Swapping side chains in a minibinder against a bacterial acetyltransferase

The target is [ribosomal protein bS18]-alanine N-acetyltransferase from Gammaproteobacteria.

Target sequence: MRESDLDDVMAIEQRAYPFPWTRGIFRDCLKAQYPSWVMTEHGCVIGYGIISLAAGEAHVLNICTAPERQGRGHGRRLLRALVGMARDQHAERIFLEVRPSNPPAIALYHSEGFNEIGRRPRYYPARDGREDALVMAMELVSDDITRMPPL

Starting minibinder: SEEERHRRIIRRAREVLRRLRENPEPLSQQAQHYLRVGERLAKRAETHPQVVDILEKIAKLLEEHARTEDQNEKMRIHIQIHQLIEEAQRKLQ

The two are predicted to dock like this:
């Protein structure tokens, strides 16, 4: 992701979320050199993601596919790219937070090896108050000894 | 003395971190990770005065994060803490 992508990223962000990130937040992530990905199709941005990586842990800060392009496997490809970047930088674990009101995203994360490890009560803003966050995580570290073939 | 100032800063930072650990519910998962990094940094600050001011900033930002409801402001705080962690890591090299 580059600064020149932010017009297209913001257009998707504002369509996809009732409480979108600001352009300033995306720009700050880029200035901090957070690993980021932009997915394009025919020269058009159709999805994006950003992770942070500190002290052996990665966090998915934002992952989004354009609403009109959902249900076509793009979310899975994007998630795999973000997890791949975390693995390449030797993160031991990767975390994300998700609204319980987003079953398709939860199902995707489960199918890719994330497990629920907790909840944050009333973490997200919502129309009539606040919504919990489900905390999901995946272990990325493998001990080569434990991966050796059975004797 | 400067050593006494550093000891006071470390003590105050540890108290903030302890209170947040006891009531972590307002913190995001990312902020809870940074809380644990802050605790390790507090131990290092006892023998590494170059990170004492960084520790103080991290503790204050985590306290602000716990009081903040806006997700965009929480994200801004995450970025600030991350940059401070990287600065501390460089100073400890």

All structures and outcomes here are computed predictions, and none has been confirmed by experiment.

1. We begin with the binder swaps E25->D/Q30->R/Q89->E. E25 rests on target P121, Q30 hydrogen-bonds to target S52 and lies against H59, and Q89 grazes target A55. For this variant, predicted affinity rises relative to the starting design, and it becomes the incumbent, the design that further swaps build on. R30 keeps the old partners and also reaches target Y34 and L61, E89 meets target L151, and binder H82 gains hydrogen bonds. Arginine's longer reach plausibly helps, though the swaps share the credit.

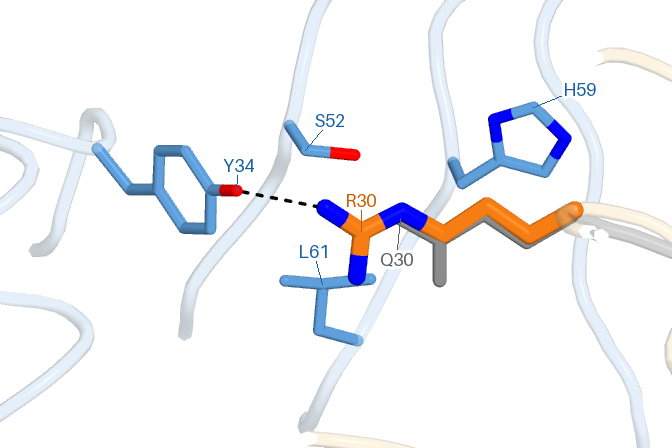
Q30->R near target Y34, S52, H59 and L61, with the old side chain gray, the new one orange and target residues blue. Each close-up shows one of several predicted models, with close polar atoms joined by dashes; a bond that most other predictions lack is treated as absent in the text.

2. Next comes R76->W/H82->W, both in helix 4. R76 leans on target I25, while H82 touches target A54 and hydrogen-bonds to the target's Y34 and L53 backbone. The modeled complex suggests that the pair greatly loosens binding, so the incumbent stays. The binder can no longer be placed reliably, perhaps because one or both tryptophans are too bulky.

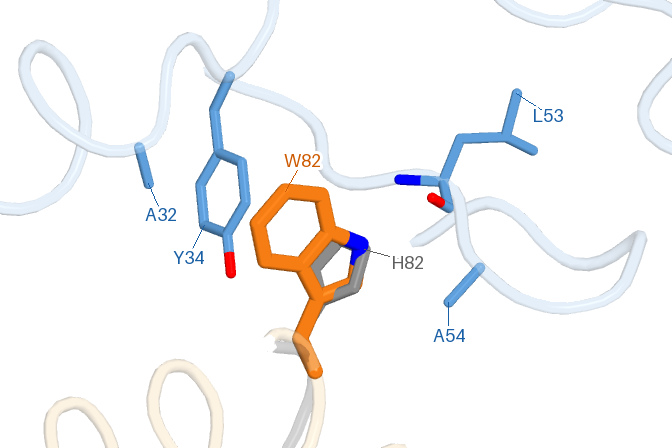
H82->W, laid onto the earlier design's pose, near target A32, Y34, L53 and A54.

3. Q71->E puts a charge on a helix 4 residue that hydrogen-bonds to both the backbone and side chain of target Y123. If we introduce it, we see roughly steady predicted binding, and we keep the incumbent. E71 only brushes target Y123 and P125, which suggests that the lost hydrogen bonds contribute little.

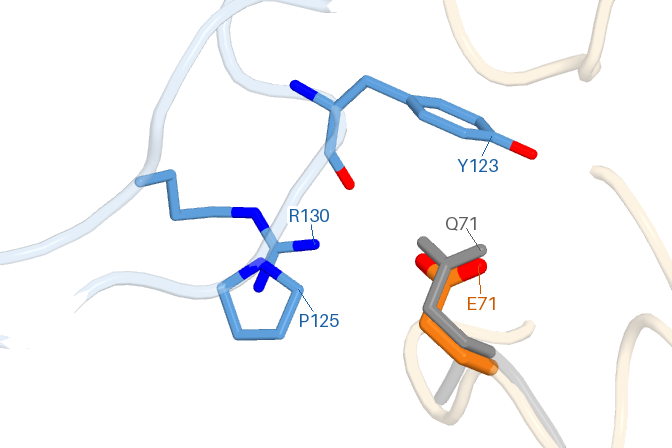
Q71->E beside target Y123, P125 and R130.

4. M75->Q/E89->M alters helix 4, where M75 nestles against target W21, I25 and L61 and E89 touches target L151. For this variant, predicted affinity falls relative to the incumbent, so both swaps are dropped. Q75 loses target L61, while M89 retains L151. A polar amide probably suits the greasy patch poorly, but position 89 may also contribute.

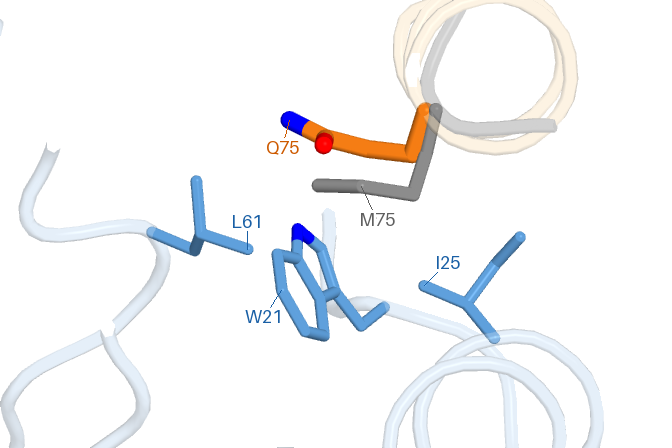
M75->Q among target W21, I25 and L61.

5. In D25->E/R30->Q/Q80->E, the old D25 touches target P121, R30 spans target Y34, S52, H59 and L61, and Q80 has no lasting partner. The modeled complex suggests looser binding than the incumbent's, and we discard the variant. E25 leaves target P121, and Q30 holds only target S52 and H59. The shorter reach at position 30 is a plausible cause, though it is not tested alone.

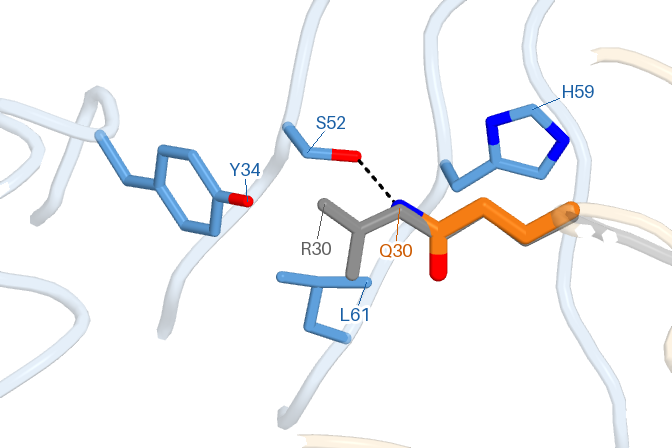
R30->Q with target Y34, S52, H59 and L61.

6. D25->S/Y34->S changes the loop residue on target P121 and the binder's own Y34, which skims target A54. With these swaps, we see about the same predicted binding, and neither is kept. Both serines make little or no contact. Binder R30 trades its hydrogen bonds for a salt bridge to target E97, and binder H78 bonds to target S52, so gains and losses may cancel.

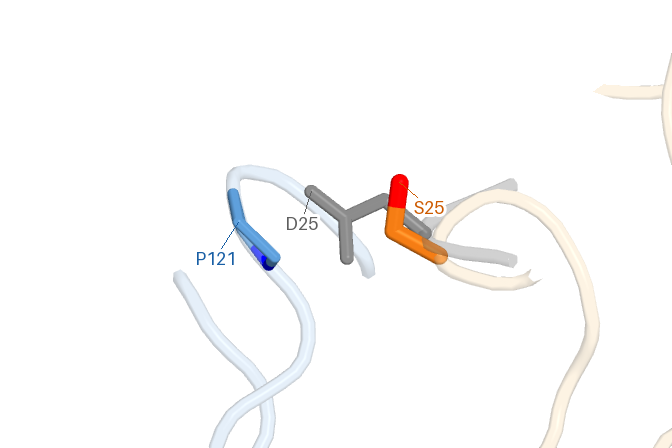
D25->S next to target P121.

7. Q29->R replaces a helix 2 glutamine that sits against target F95 and V135, hydrogen-bonds to target R120 and uses its backbone to bond to target E97. For this variant, predicted affinity falls sharply, and the incumbent stands. R29 still touches target F95 and V135 and forms a salt bridge to E57, but the bonds to E97 and R120 vanish. A longer, positive side chain probably fits badly beside the target's arginine.

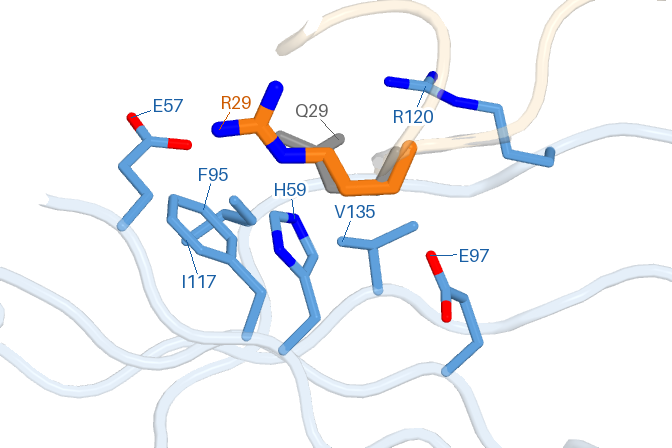
Q29->R amid target E57, F95, E97, R120 and V135.

8. Q29->S/Y34->F/R76->N changes that same glutamine, along with binder Y34 at the edge of target A54 and binder R76 on target I25. The modeled complex suggests that this set loosens binding, so it is left behind. S29 bonds to target E97 but loses F95, R120 and V135, while F34 and N76 make only glancing contact. Serine may be too small to fill the site, although the other swaps cloud that reading.

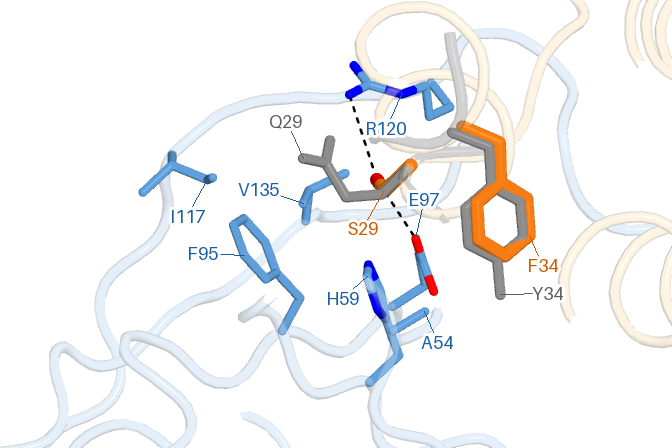
Q29->S/Y34->F near target A54, F95, E97, R120 and V135.

9. H33->V shrinks a helix 2 residue lying across target A54, A55, E57 and H59. If we introduce it, we can expect about steady binding, and histidine stays. V33 retains target E57 and H59. Target R120 loses its hydrogen bonds to binder Q29 and Q32 but pairs with binder D25, which may compensate.

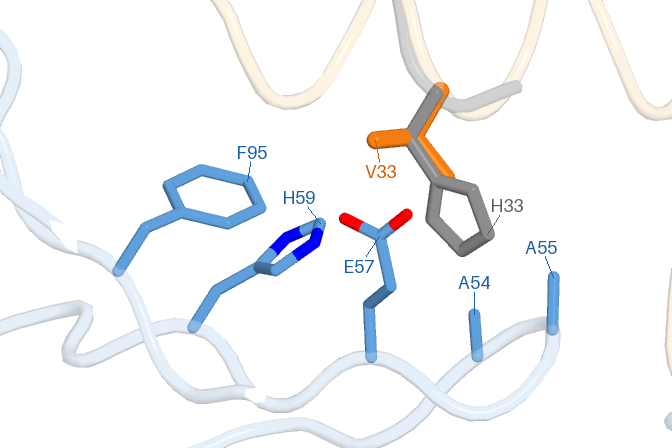
H33->V with target A54, A55, E57, H59 and F95.

10. Q71->M places a nonpolar chain where glutamine hydrogen-bonds to target Y123. For this variant, predicted affinity rises, making it the new incumbent. M71 lies against target Y123 and P125 without those bonds, and binder Q29 and Q32 lose their bonds to target R120. Given that glutamate changes little here, these target rings seem to reward flexible hydrophobic packing more than polar contact.

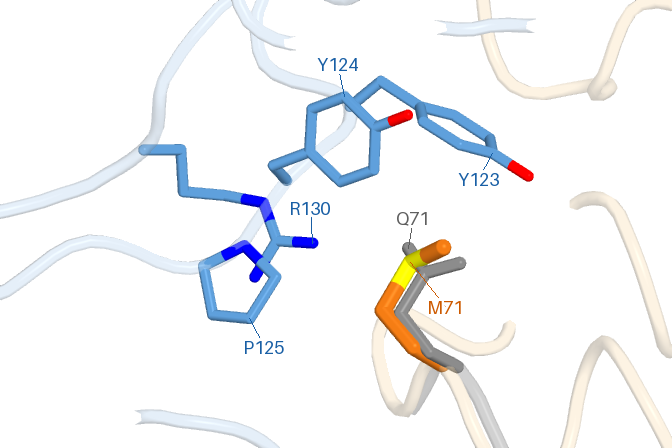
Q71->M beside target Y123, Y124, P125 and R130.

11. E89->V exchanges the glutamate touching target L151 for a short, branched side chain. The modeled complex suggests that this loosens binding versus the incumbent, so E89 remains. V89 still meets target L151, and binder H33 and R36 even gain polar interactions. The contacts do not explain the loss.

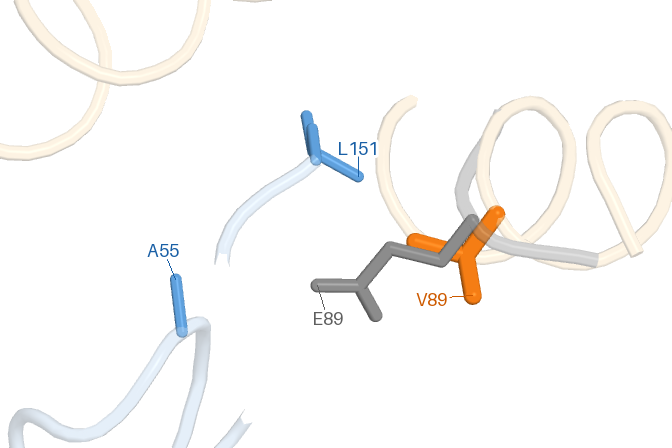
E89->V near target A55 and L151.

12. K60->E/H78->E adds acids to helices 3 and 4. K60 makes no regular target contact, and H78 only grazes target Y34 and Y123. If we introduce both, we see tighter predicted binding, and this variant becomes the incumbent. Neither glutamate engages the target much, but binder Q29 gains target H59 and R120, and binder R30 switches its bonding from target Y34 and S52 to E97. That switch brings no net gain in variant 6, so the cause is uncertain and may involve overall charge.

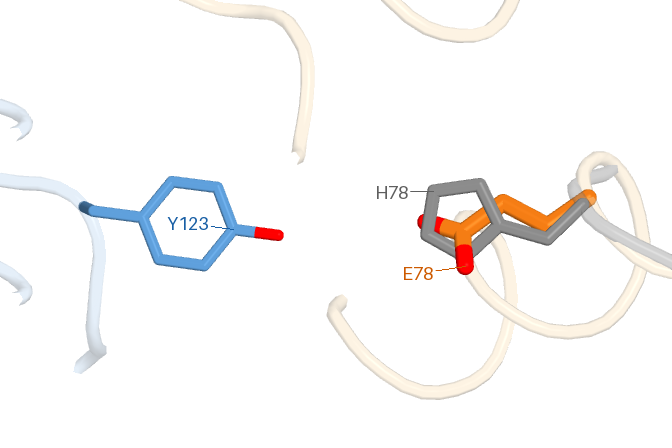
H78->E next to target Y123.

13. G38->A/T47->E changes two helix 2 residues with no stable target partners. For this variant, predicted affinity stays about level, and the incumbent is retained. The new residues also stay clear of the target. Binder V37 and R40 let go of target L151, suggesting that those contacts matter little.

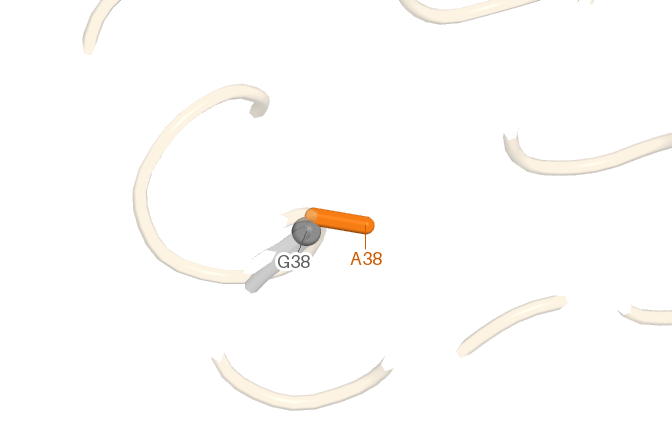
G38->A, with no target residue close enough to draw.

14. Now take S28->N/H33->F/M71->F. S28 touches target Y123, H33 hydrogen-bonds to the target's E57 and A54 backbone, and M71 covers target Y123, Y124 and P125. The modeled complex suggests much looser binding than the incumbent's, and nothing carries forward. The new residues occupy similar patches, but F33 cannot make histidine's bonds, and binder Q29 loses its backbone bond to target E97. Added bulk may shift the binder, at a cost that new contacts elsewhere fail to repay.

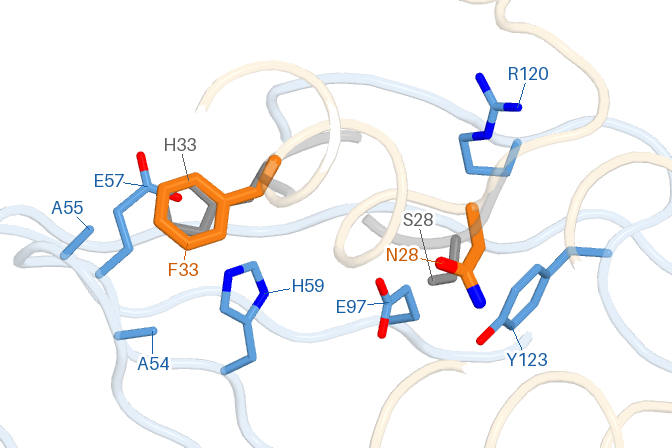
S28->N/H33->F near target A54, A55, E57, H59 and Y123.

15. In P26->G/R30->Q, the loop proline skims target Y123, while R30 lies against target H59 and L61 and pairs with E97. With this pair, we see looser predicted binding, so the incumbent holds. G26 has no settled contact, and Q30 bonds to target S52 but gives up L61 and E97. Either those losses or a floppier loop could be responsible.

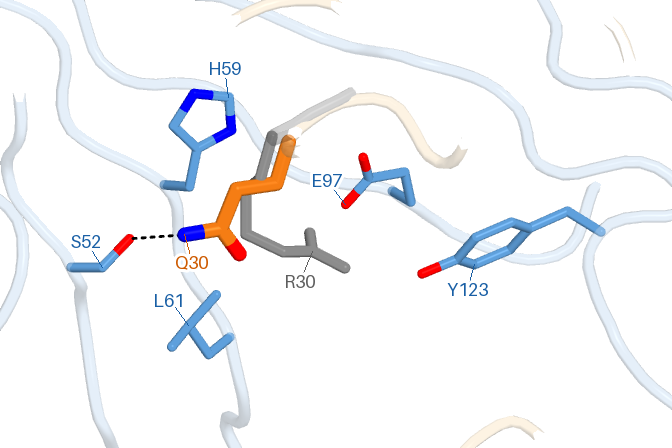
R30->Q with target S52, H59, L61, E97 and Y123.

16. P26->I/R30->Q/E69->K changes the same two residues plus loop residue E69, which lightly touches target R130. For this variant, predicted affinity falls, and we set it aside. I26 stays off the target, the K69 backbone bonds to target R130, and Q30 again lacks target L61 and E97. The decline recurs without glycine, pointing toward the loss of arginine or of proline.

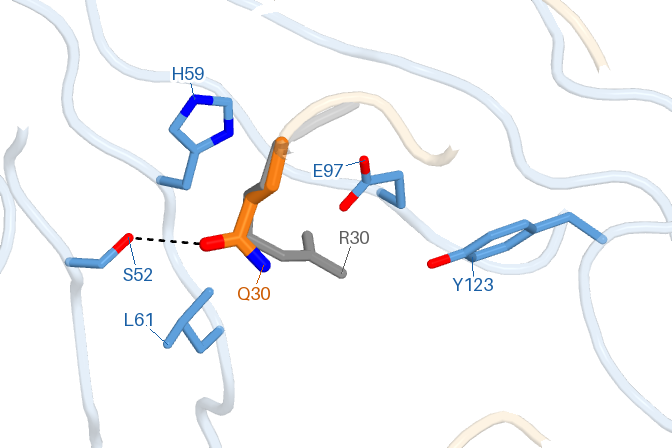
R30->Q among target S52, H59, L61, E97 and Y123.

17. R30->Q/H33->V/N72->Q involves R30, paired with target E97, H33, bonded to target A54 and E57, and N72, which bonds to the backbone of target P20 and T22. The modeled complex suggests that these swaps loosen binding, leaving the incumbent in place. Q72 preserves asparagine's contacts, Q30 moves to target H59 and F95, and V33 makes no hydrogen bonds. Since valine alone is tolerated in an earlier incumbent, losing arginine is the likeliest cause.

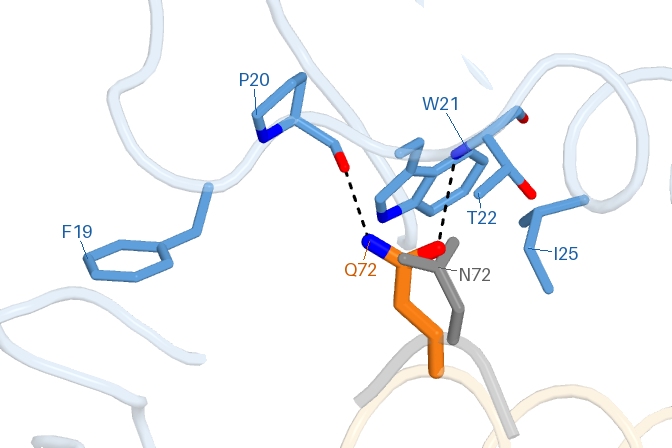
N72->Q beside target F19, P20, W21, T22 and I25.

The best design overall is variant 12, which carries E25->D/Q30->R/K60->E/Q71->M/H78->E/Q89->E. It is predicted to bind far better than the starting design, and its interface is modeled with confidence.

Final sequence: SEEERHRRIIRRAREVLRRLRENPDPLSQRAQHYLRVGERLAKRAETHPQVVDILEKIAELLEEHARTEDMNEKMRIEIQIHQLIEEAERKLQ

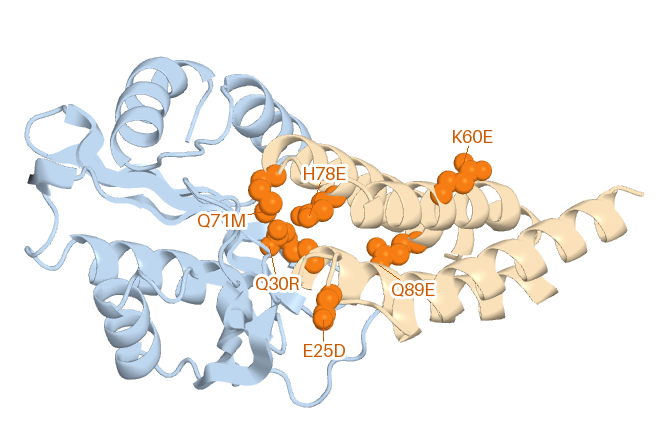
The whole final complex, with the target pale blue, the binder pale orange and side chains that differ from the start as orange spheres.

The predictions favor a binder that grips this target with helices 2 and 4. On helix 2, they favor glutamine at 29, fitted against target F95 and V135 and bonded to E97 and R120. They also favor a long, positive arginine at 30, reaching target H59, L61 and E97: every variant that removes it fares worse, though always alongside other swaps. Position 33 accepts histidine or valine.

On helix 4, the predictions favor flexible, nonpolar methionine at 71, against target Y123 to P125, and probably at 75, against target W21, I25 and L61. Polar N72 and H82 supply hydrogen bonds to the target's backbone. Glutamate is preferred to valine at 89, and glutamates at binder positions 60 and 78 help as a pair despite little direct contact. The predictions argue against arginine at 29 and, with less certainty because the swaps come in groups, against serine at 29, glutamine at 75 and large aromatic side chains at 33, 71, 76 and 82.